Scientist: The target is a PadR family transcriptional regulator from Halobacteria, possibly just one domain of it, and the binder is a nanobody.

Target sequence: MAQADMTPRQTAPELTAFQRDLLFVIASVGPAKGTTVKGTLEDYYEGEINHGRLYPNLDTLVDSGLITKGQRDKRTNEYDLTARGESVLANRRAWESERLEGVSA

Starting nanobody: EVQLVESGGGLVQAGGSLRLSCAASGSISNIKRMGWYRQAPGKQRVVVASIRSDGSTKYSNSVKGRFTISRDNAKNTVYLQMNSLKPEDTAVYYCWLILQSLGFYWGQGTQVTVSS

A model of the two together, with the target as the first chain:
Amino acid sequence: MAQADMTPRQTAPELTAFQRDLLFVIASVGPAKGTTVKGTLEDYYEGEINHGRLYPNLDTLVDSGLITKGQRDKRTNEYDLTARGESVLANRRAWESERLEGVSA
Amino acid sequence: EVQLVESGGGLVQAGGSLRLSCAASGSISNIKRMGWYRQAPGKQRVVVASIRSDGSTKYSNSVKGRFTISRDNAKNTVYLQMNSLKPEDTAVYYCWLILQSLGFYWGQGTQVTVSS
């Protein structure tokens, strides 16, 4: 019988909440341009995200090995998760599930 | 609710091969990503392979060239072909998926043991 929760361990580099939100957005829409990532997160925040906040944080995630910055058609950069980035989300989700077990009761 | 059922694990000699399967069922309407992670005793969980809905794949460096992920979209099933197995590949392997709605699910796992 399959189960949705696991005993998690945190393995991620220390991420800000904004950086973690970026990883989740990229998981759902990637590979995607920075403008698509921005727009998706703006919908969630219900507010504008400063250009000067967005791109340095994406660069930090690239430098940490959690996302890639590549090209789809040689003229447009796009971002997607690496396997290590997927691991960060998997461990975070397992940790969240463990902490929220029983809350819905 | 989403259910994931893994199969295909077992004991194998180093250098051997195994093929894992994972079938997804339940309230699934738009799978964005599927994949496999493994966890060895006392270790963190590590995604080894993933496949997106457009068929593109990602691999950890530790398995590139040895493992191949594939999927059957009609059956919502993902496979992991594991070749040239090494003792360090010993772990419980879990399949996982992410829905476009950001639902993130994983199964109960299947044990893979590689003897030297």

Where does the nanobody sit?

Colleague: Against the target helix carrying A27 and S28, the loop after it, the strand bearing D80, and the helix running through E86 and R93. Numbering is sequential along each chain, with no antibody scheme. All structures and outcomes here are model predictions, so experiments might show something different.

Scientist: Each step mutates the best design so far and is compared with it. First come R33→L in CDR1 and F104→Y in CDR3. Is predicted binding stronger or weaker?

Colleague: Much weaker, and the model cannot place the binder reliably. R33 forms salt bridges with target D80 and E86 and hydrogen bonds to the backbone of I26 and A27, which leucine cannot do. Tyrosine adds a hydroxyl to a ring resting against target L89, A90 and R93. Either mutation could be responsible.

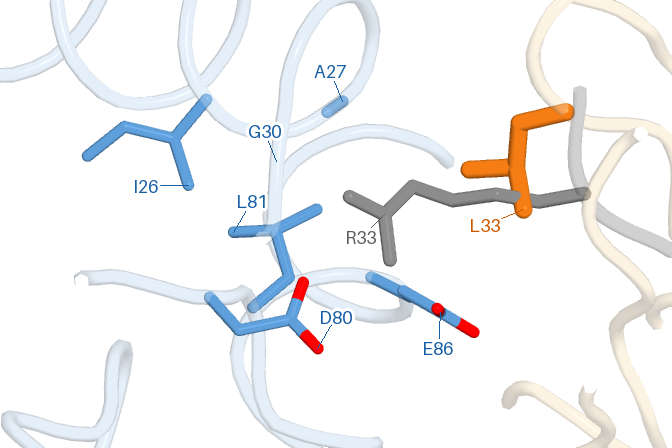
R33→L beside target I26, A27, D80 and E86, with the old side chain gray, the new one orange and target residues blue. Here and below, any dashes link polar atoms that lie close in one sampled model; only those that persist from model to model count as bonds in the text.

Scientist: Do S50→Y in CDR2 and Y105→P in CDR3 make the modelled binder stickier?

Colleague: No, far less sticky, with no dependable placement. S50 hydrogen bonds to target E86, and tyrosine may be too large for that spot. Y105 has no lasting contact with the target, but proline could distort its loop.

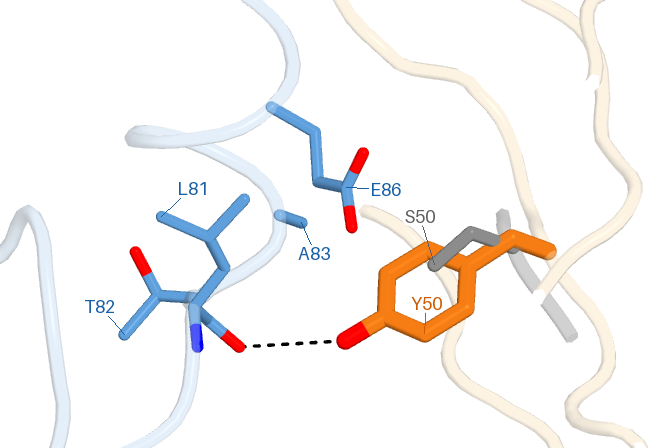
S50→Y beside target L81, T82, A83 and E86.

Scientist: Are K32→I in CDR1 and Y59→R in CDR2 likely to harm binding?

Colleague: Yes, likely very harmful, and the binder's position becomes uncertain. K32 lies against target S28 and V29, while Y59 only grazes target A83. Isoleucine removes a charge and arginine adds one, but such modest contacts don't explain so large a loss.

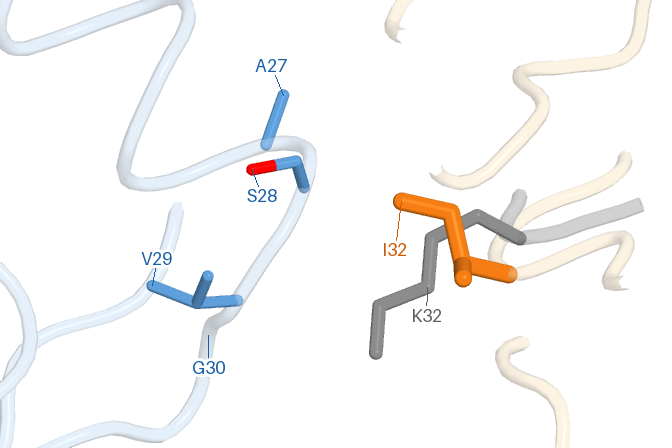
K32→I beside target A27, S28, V29 and G30.

Scientist: Does R33→Y, with R52→K in CDR2, leave predicted affinity intact?

Colleague: No, it drops sharply, and no trustworthy complex emerges. Both arginines pair with target D80, and R52 also leans on target P31. Tyrosine has no charge, and lysine, though positive, lacks arginine's broad hydrogen-bonding head. The pair probably serves this acidic patch poorly.

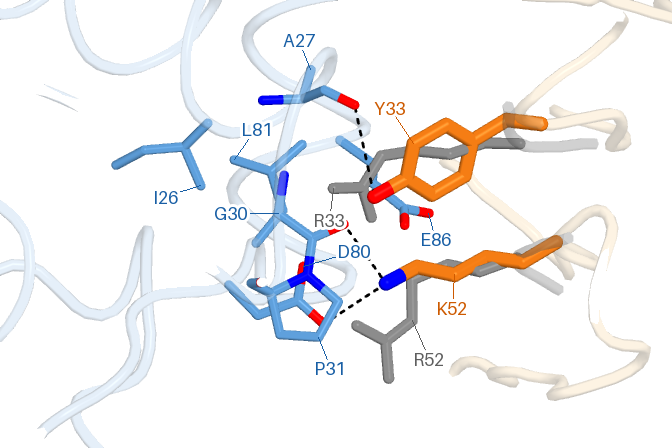
R33→Y and R52→K beside target I26, A27, P31, D80 and E86.

Scientist: Does S50→V alone reduce the computed affinity?

Colleague: Yes, greatly, leaving the binding mode unresolved. Valine has no hydroxyl to offer target E86 and would put a branched, greasy group beside that carboxylate. This suggests position 50 needs to be small and polar.

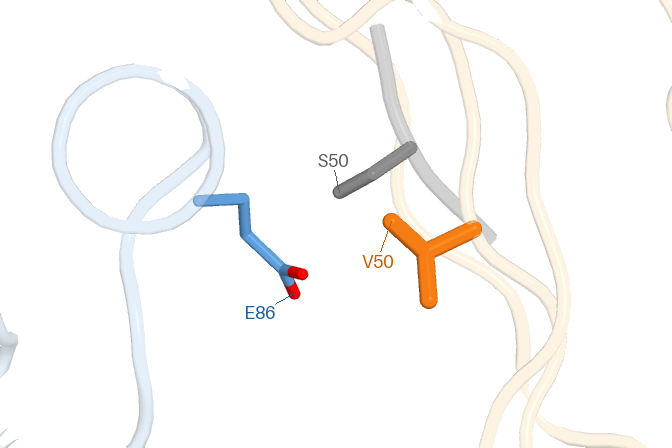
S50→V beside target E86.

Scientist: Tighter or looser predicted binding after F104→I?

Colleague: Much looser, without a credible docking arrangement. Isoleucine is still hydrophobic, so that property alone isn't enough. The flat phenyl ring probably covers target L89, A90 and R93 in a way a shorter, branched side chain cannot.

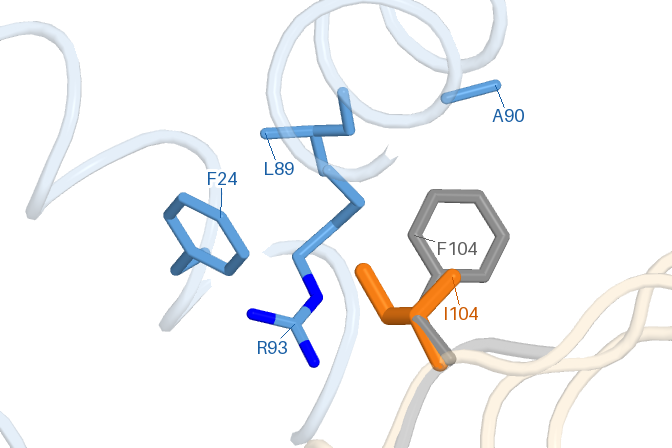
F104→I beside target F24, L89, A90 and R93.

Scientist: With L99→D and Q100→K in CDR3, is modelled binding stronger or weaker?

Colleague: Stronger, and both mutations carry forward. The contacts don't explain it: L99 has no persistent target partner, Q100 just brushes target S28, and neither replacement holds on to the target. Charged residues may suit an exposed loop or favor a useful loop shape, but neither can be credited alone.

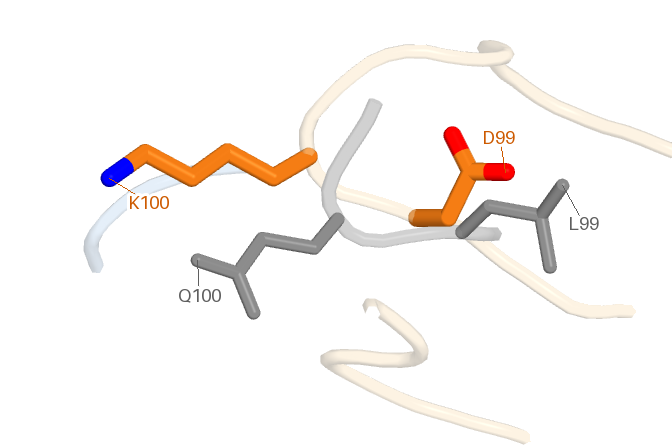
L99→D and Q100→K, with no target residue near enough to be drawn.

Scientist: Do R33→Q and F104→M make that design stickier in the predictions?

Colleague: No, far less sticky, and the model settles on no clear placement. In this design R33 also reaches the backbone of target G30. Glutamine can donate hydrogen bonds but cannot form the salt bridges, while methionine trades the ring at 104 for a flexible chain.

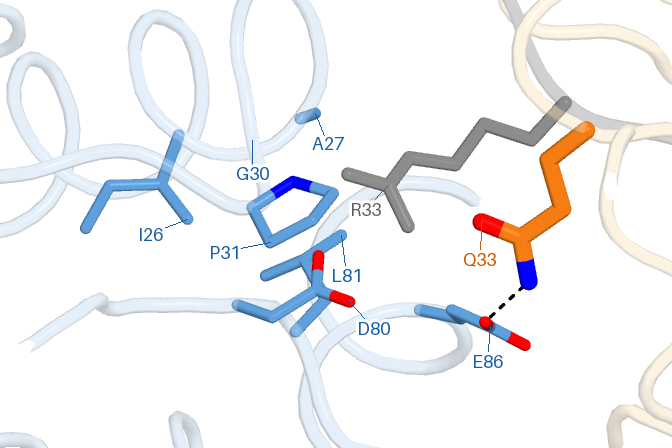
R33→Q beside target I26, A27, G30, D80 and E86.

Scientist: Are R52→F and Y59→M likely to be harmful?

Colleague: Yes, likely severely, with the complex left ill-defined. R52 here bridges to target D80 and E86 and hydrogen bonds to the backbone of L81, none of which phenylalanine can do. That seems the likelier cause, although Y59, despite only skimming target A83, could support the binder's fold.

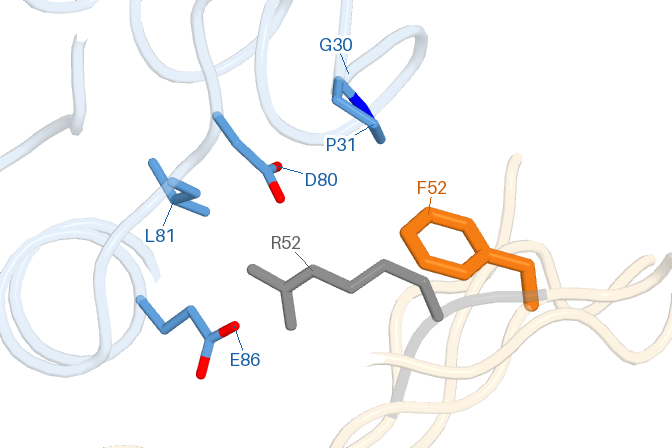
R52→F beside target P31, D80, L81 and E86.

Scientist: Do R33→K and R52→D leave the computed affinity intact?

Colleague: No, it falls steeply, though the binder is still placed. K33 keeps the salt bridge to target E86 but loses D80 and the backbone hydrogen bonds. D52 brings negative charge toward the acidic patch and merely grazes target G30. Binder K58 picks up D80 and other contacts shift, apparently without making up for the arginines.

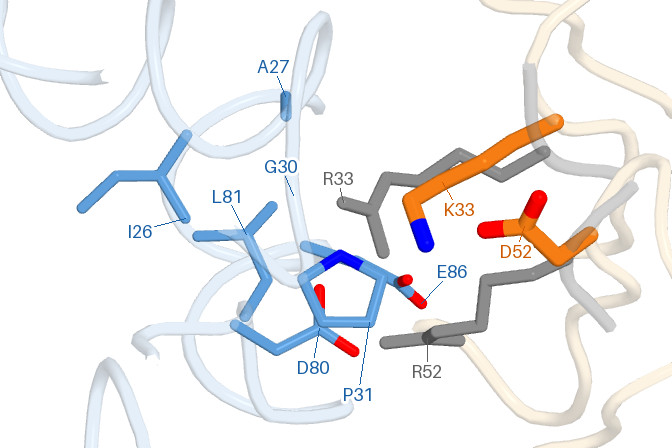
R33→K and R52→D beside target I26, A27, G30, D80 and E86.

Scientist: Do S50→T and F104→W reduce predicted affinity?

Colleague: Yes, substantially, even though the chemistry is conserved. T50 keeps the hydrogen bond to target E86, and W104 touches target F24, L89 and R93, but no longer A90. Binder R45 also loses target A90, and binder W96 loses E86. The added bulk at either position may nudge the interface out of register.

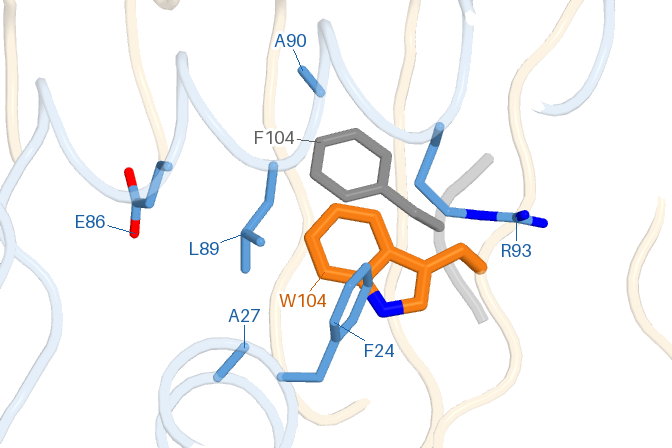
F104→W beside target F24, L89, A90 and R93.

Scientist: Tighter or looser in the model after R33→N and, in CDR3, I98→N?

Colleague: Far looser, with no reliable fit. Asparagine is neutral and probably too short to span R33's partners, from the target backbone to D80 and E86. At 98, it replaces a hydrophobic contact with target A27 by a polar group.

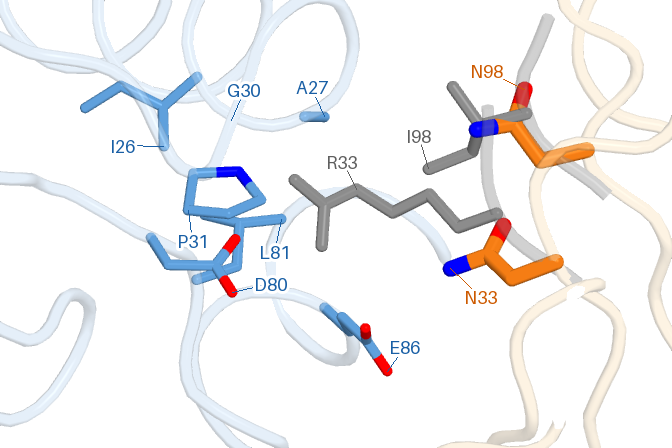
R33→N and I98→N beside target I26, A27, G30, D80 and E86.

Scientist: Is binding expected to be stronger or weaker with R33→G and F104→L?

Colleague: Much weaker, and the binder's location is in doubt. Glycine leaves no side chain for the target's acids or backbone, and leucine offers less surface to target L89, A90 and R93 than the ring does. Their shares of the loss can't be separated.

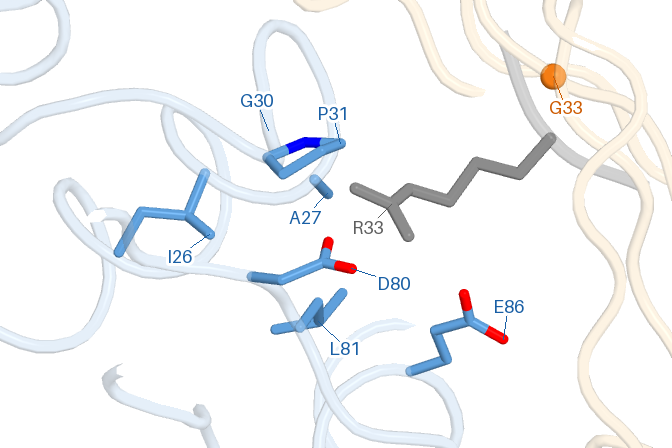
R33→G beside target I26, A27, G30, D80 and E86.

Scientist: Do S50→D and Y59→P make the modelled binder stickier?

Colleague: No, far less sticky, with no convincing complex. Aspartate replaces a hydrogen-bond donor to target E86 with a charge that should repel it. Proline at 59, where tyrosine hardly meets the target, could also disturb the binder's backbone.

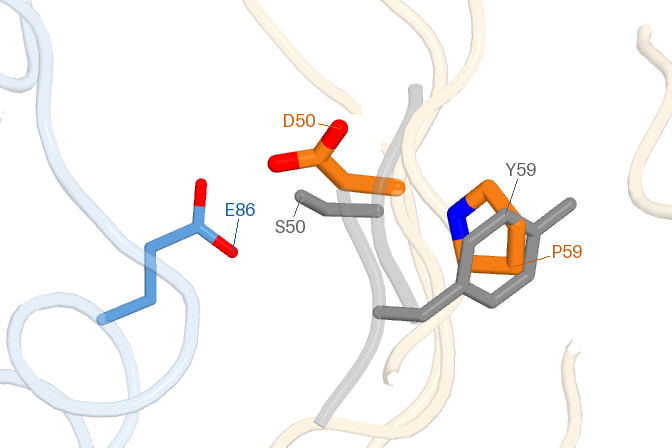
S50→D and Y59→P beside target E86.

Scientist: Are K32→S and F104→L likely to be harmful?

Colleague: Yes, likely very harmful, and the docking is uncertain. Serine shortens a side chain that rests on target S28, and leucine again removes the ring at 104. Given the result with isoleucine alone, the missing ring is a plausible cause, so this says little about serine.

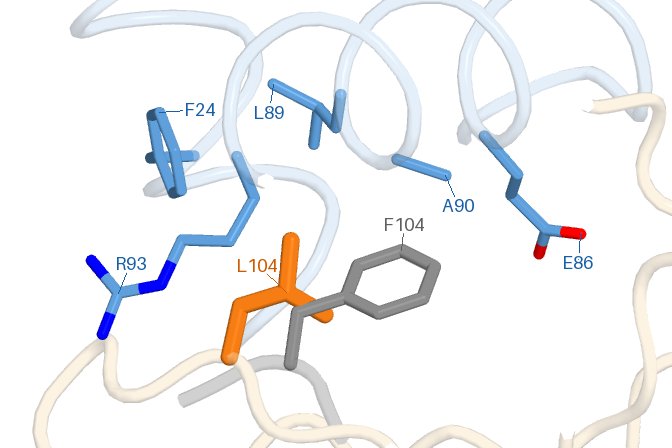
F104→L beside target F24, L89, A90 and R93.

Scientist: Do K58→T in CDR2 and L102→F in CDR3 leave predicted affinity intact?

Colleague: No, affinity actually increases, and both join the best design so far. K58 only skims target T68, D80 and L81, whereas the compact threonine nestles against target T82 and A83. L102 has no consistent contact in the preceding design, while phenylalanine reaches target V25 and S28. Binder V47 loses target A83, but closer packing at either mutated position may outweigh that.

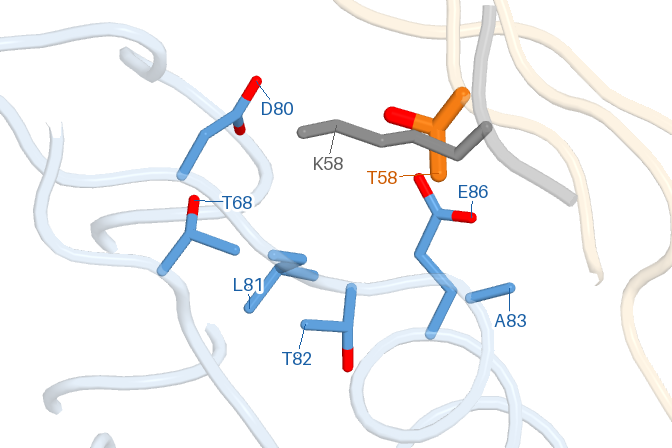
K58→T beside target T68, D80, L81, T82 and A83.

Scientist: Do K32→E and R52→L reduce the computed affinity?

Colleague: Yes, heavily. E32 makes only glancing contact with target S28 and G30. L52 still lies against target P31 but forfeits the D80 salt bridge, suggesting that packing there is no substitute for charge. Binder R33 and R45 also lose hydrogen bonds to the target backbone, so the disturbance spreads.

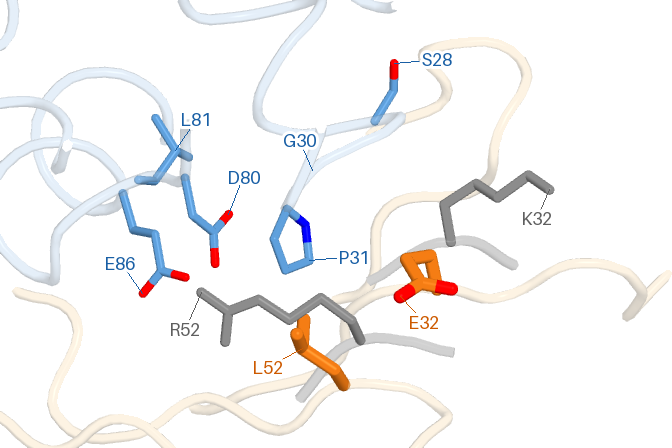
K32→E and R52→L beside target S28, G30, P31 and D80.

Scientist: Tighter or looser predicted binding after K32→N?

Colleague: Tighter, and the mutation is kept. Where lysine just brushes target S28, asparagine sits against it and hydrogen bonds to the backbone of S28 and G30. Its short amide seems well matched to the end of this target helix. Binder I98 also regains contact with target A27.

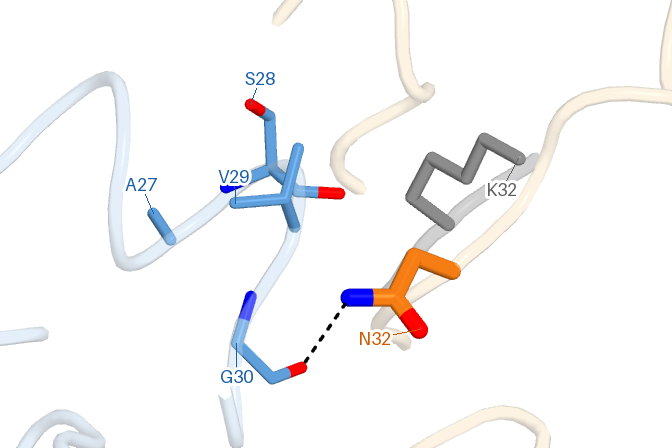
K32→N beside target A27, S28, V29 and G30.

Scientist: Which design is best overall?

Colleague: That one, carrying K32→N, K58→T, L99→D, Q100→K and L102→F. It is predicted to bind far better than the start, with a confidently modelled interface.

Final nanobody: EVQLVESGGGLVQAGGSLRLSCAASGSISNINRMGWYRQAPGKQRVVVASIRSDGSTTYSNSVKGRFTISRDNAKNTVYLQMNSLKPEDTAVYYCWLIDKSFGFYWGQGTQVTVSS

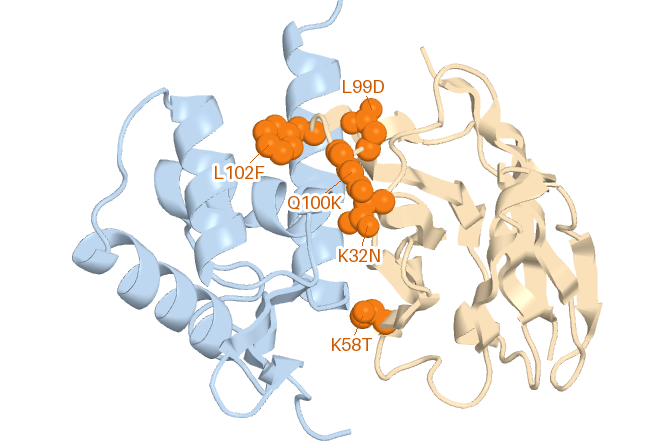
The whole final complex, with the target pale blue, the binder pale orange and side chains that differ from the start as orange spheres.

Scientist: So what does this target want from a binder?

Colleague: The predictions favor arginines at binder positions 33 and 52 facing target D80 and E86, with R33 also bonding to the backbone of I26 and A27. Every replacement there comes with a second mutation, so that case rests on the contacts and repeated losses. Single mutations support serine at 50 for target E86, phenylalanine at 104 for target L89, A90 and R93, and asparagine at 32 for the target backbone at S28 and G30.

Around that core, they favor compact T58 against target T82 and A83 together with aromatic F102 against target V25, S28 and T40. The D99 and K100 pair is favored too, for unclear reasons. Binder framework residues R45, V47 and W106 line the target's long helix, though no step tests them.

The predictions argue against removing positive charge or adding acids near target D80 and E86, putting greasy or bulky groups at binder position 50, and swapping F104 for an aliphatic side chain. Even conservative-looking swaps in this core accompany large predicted losses, while the gains come from residues that make little or no contact beforehand.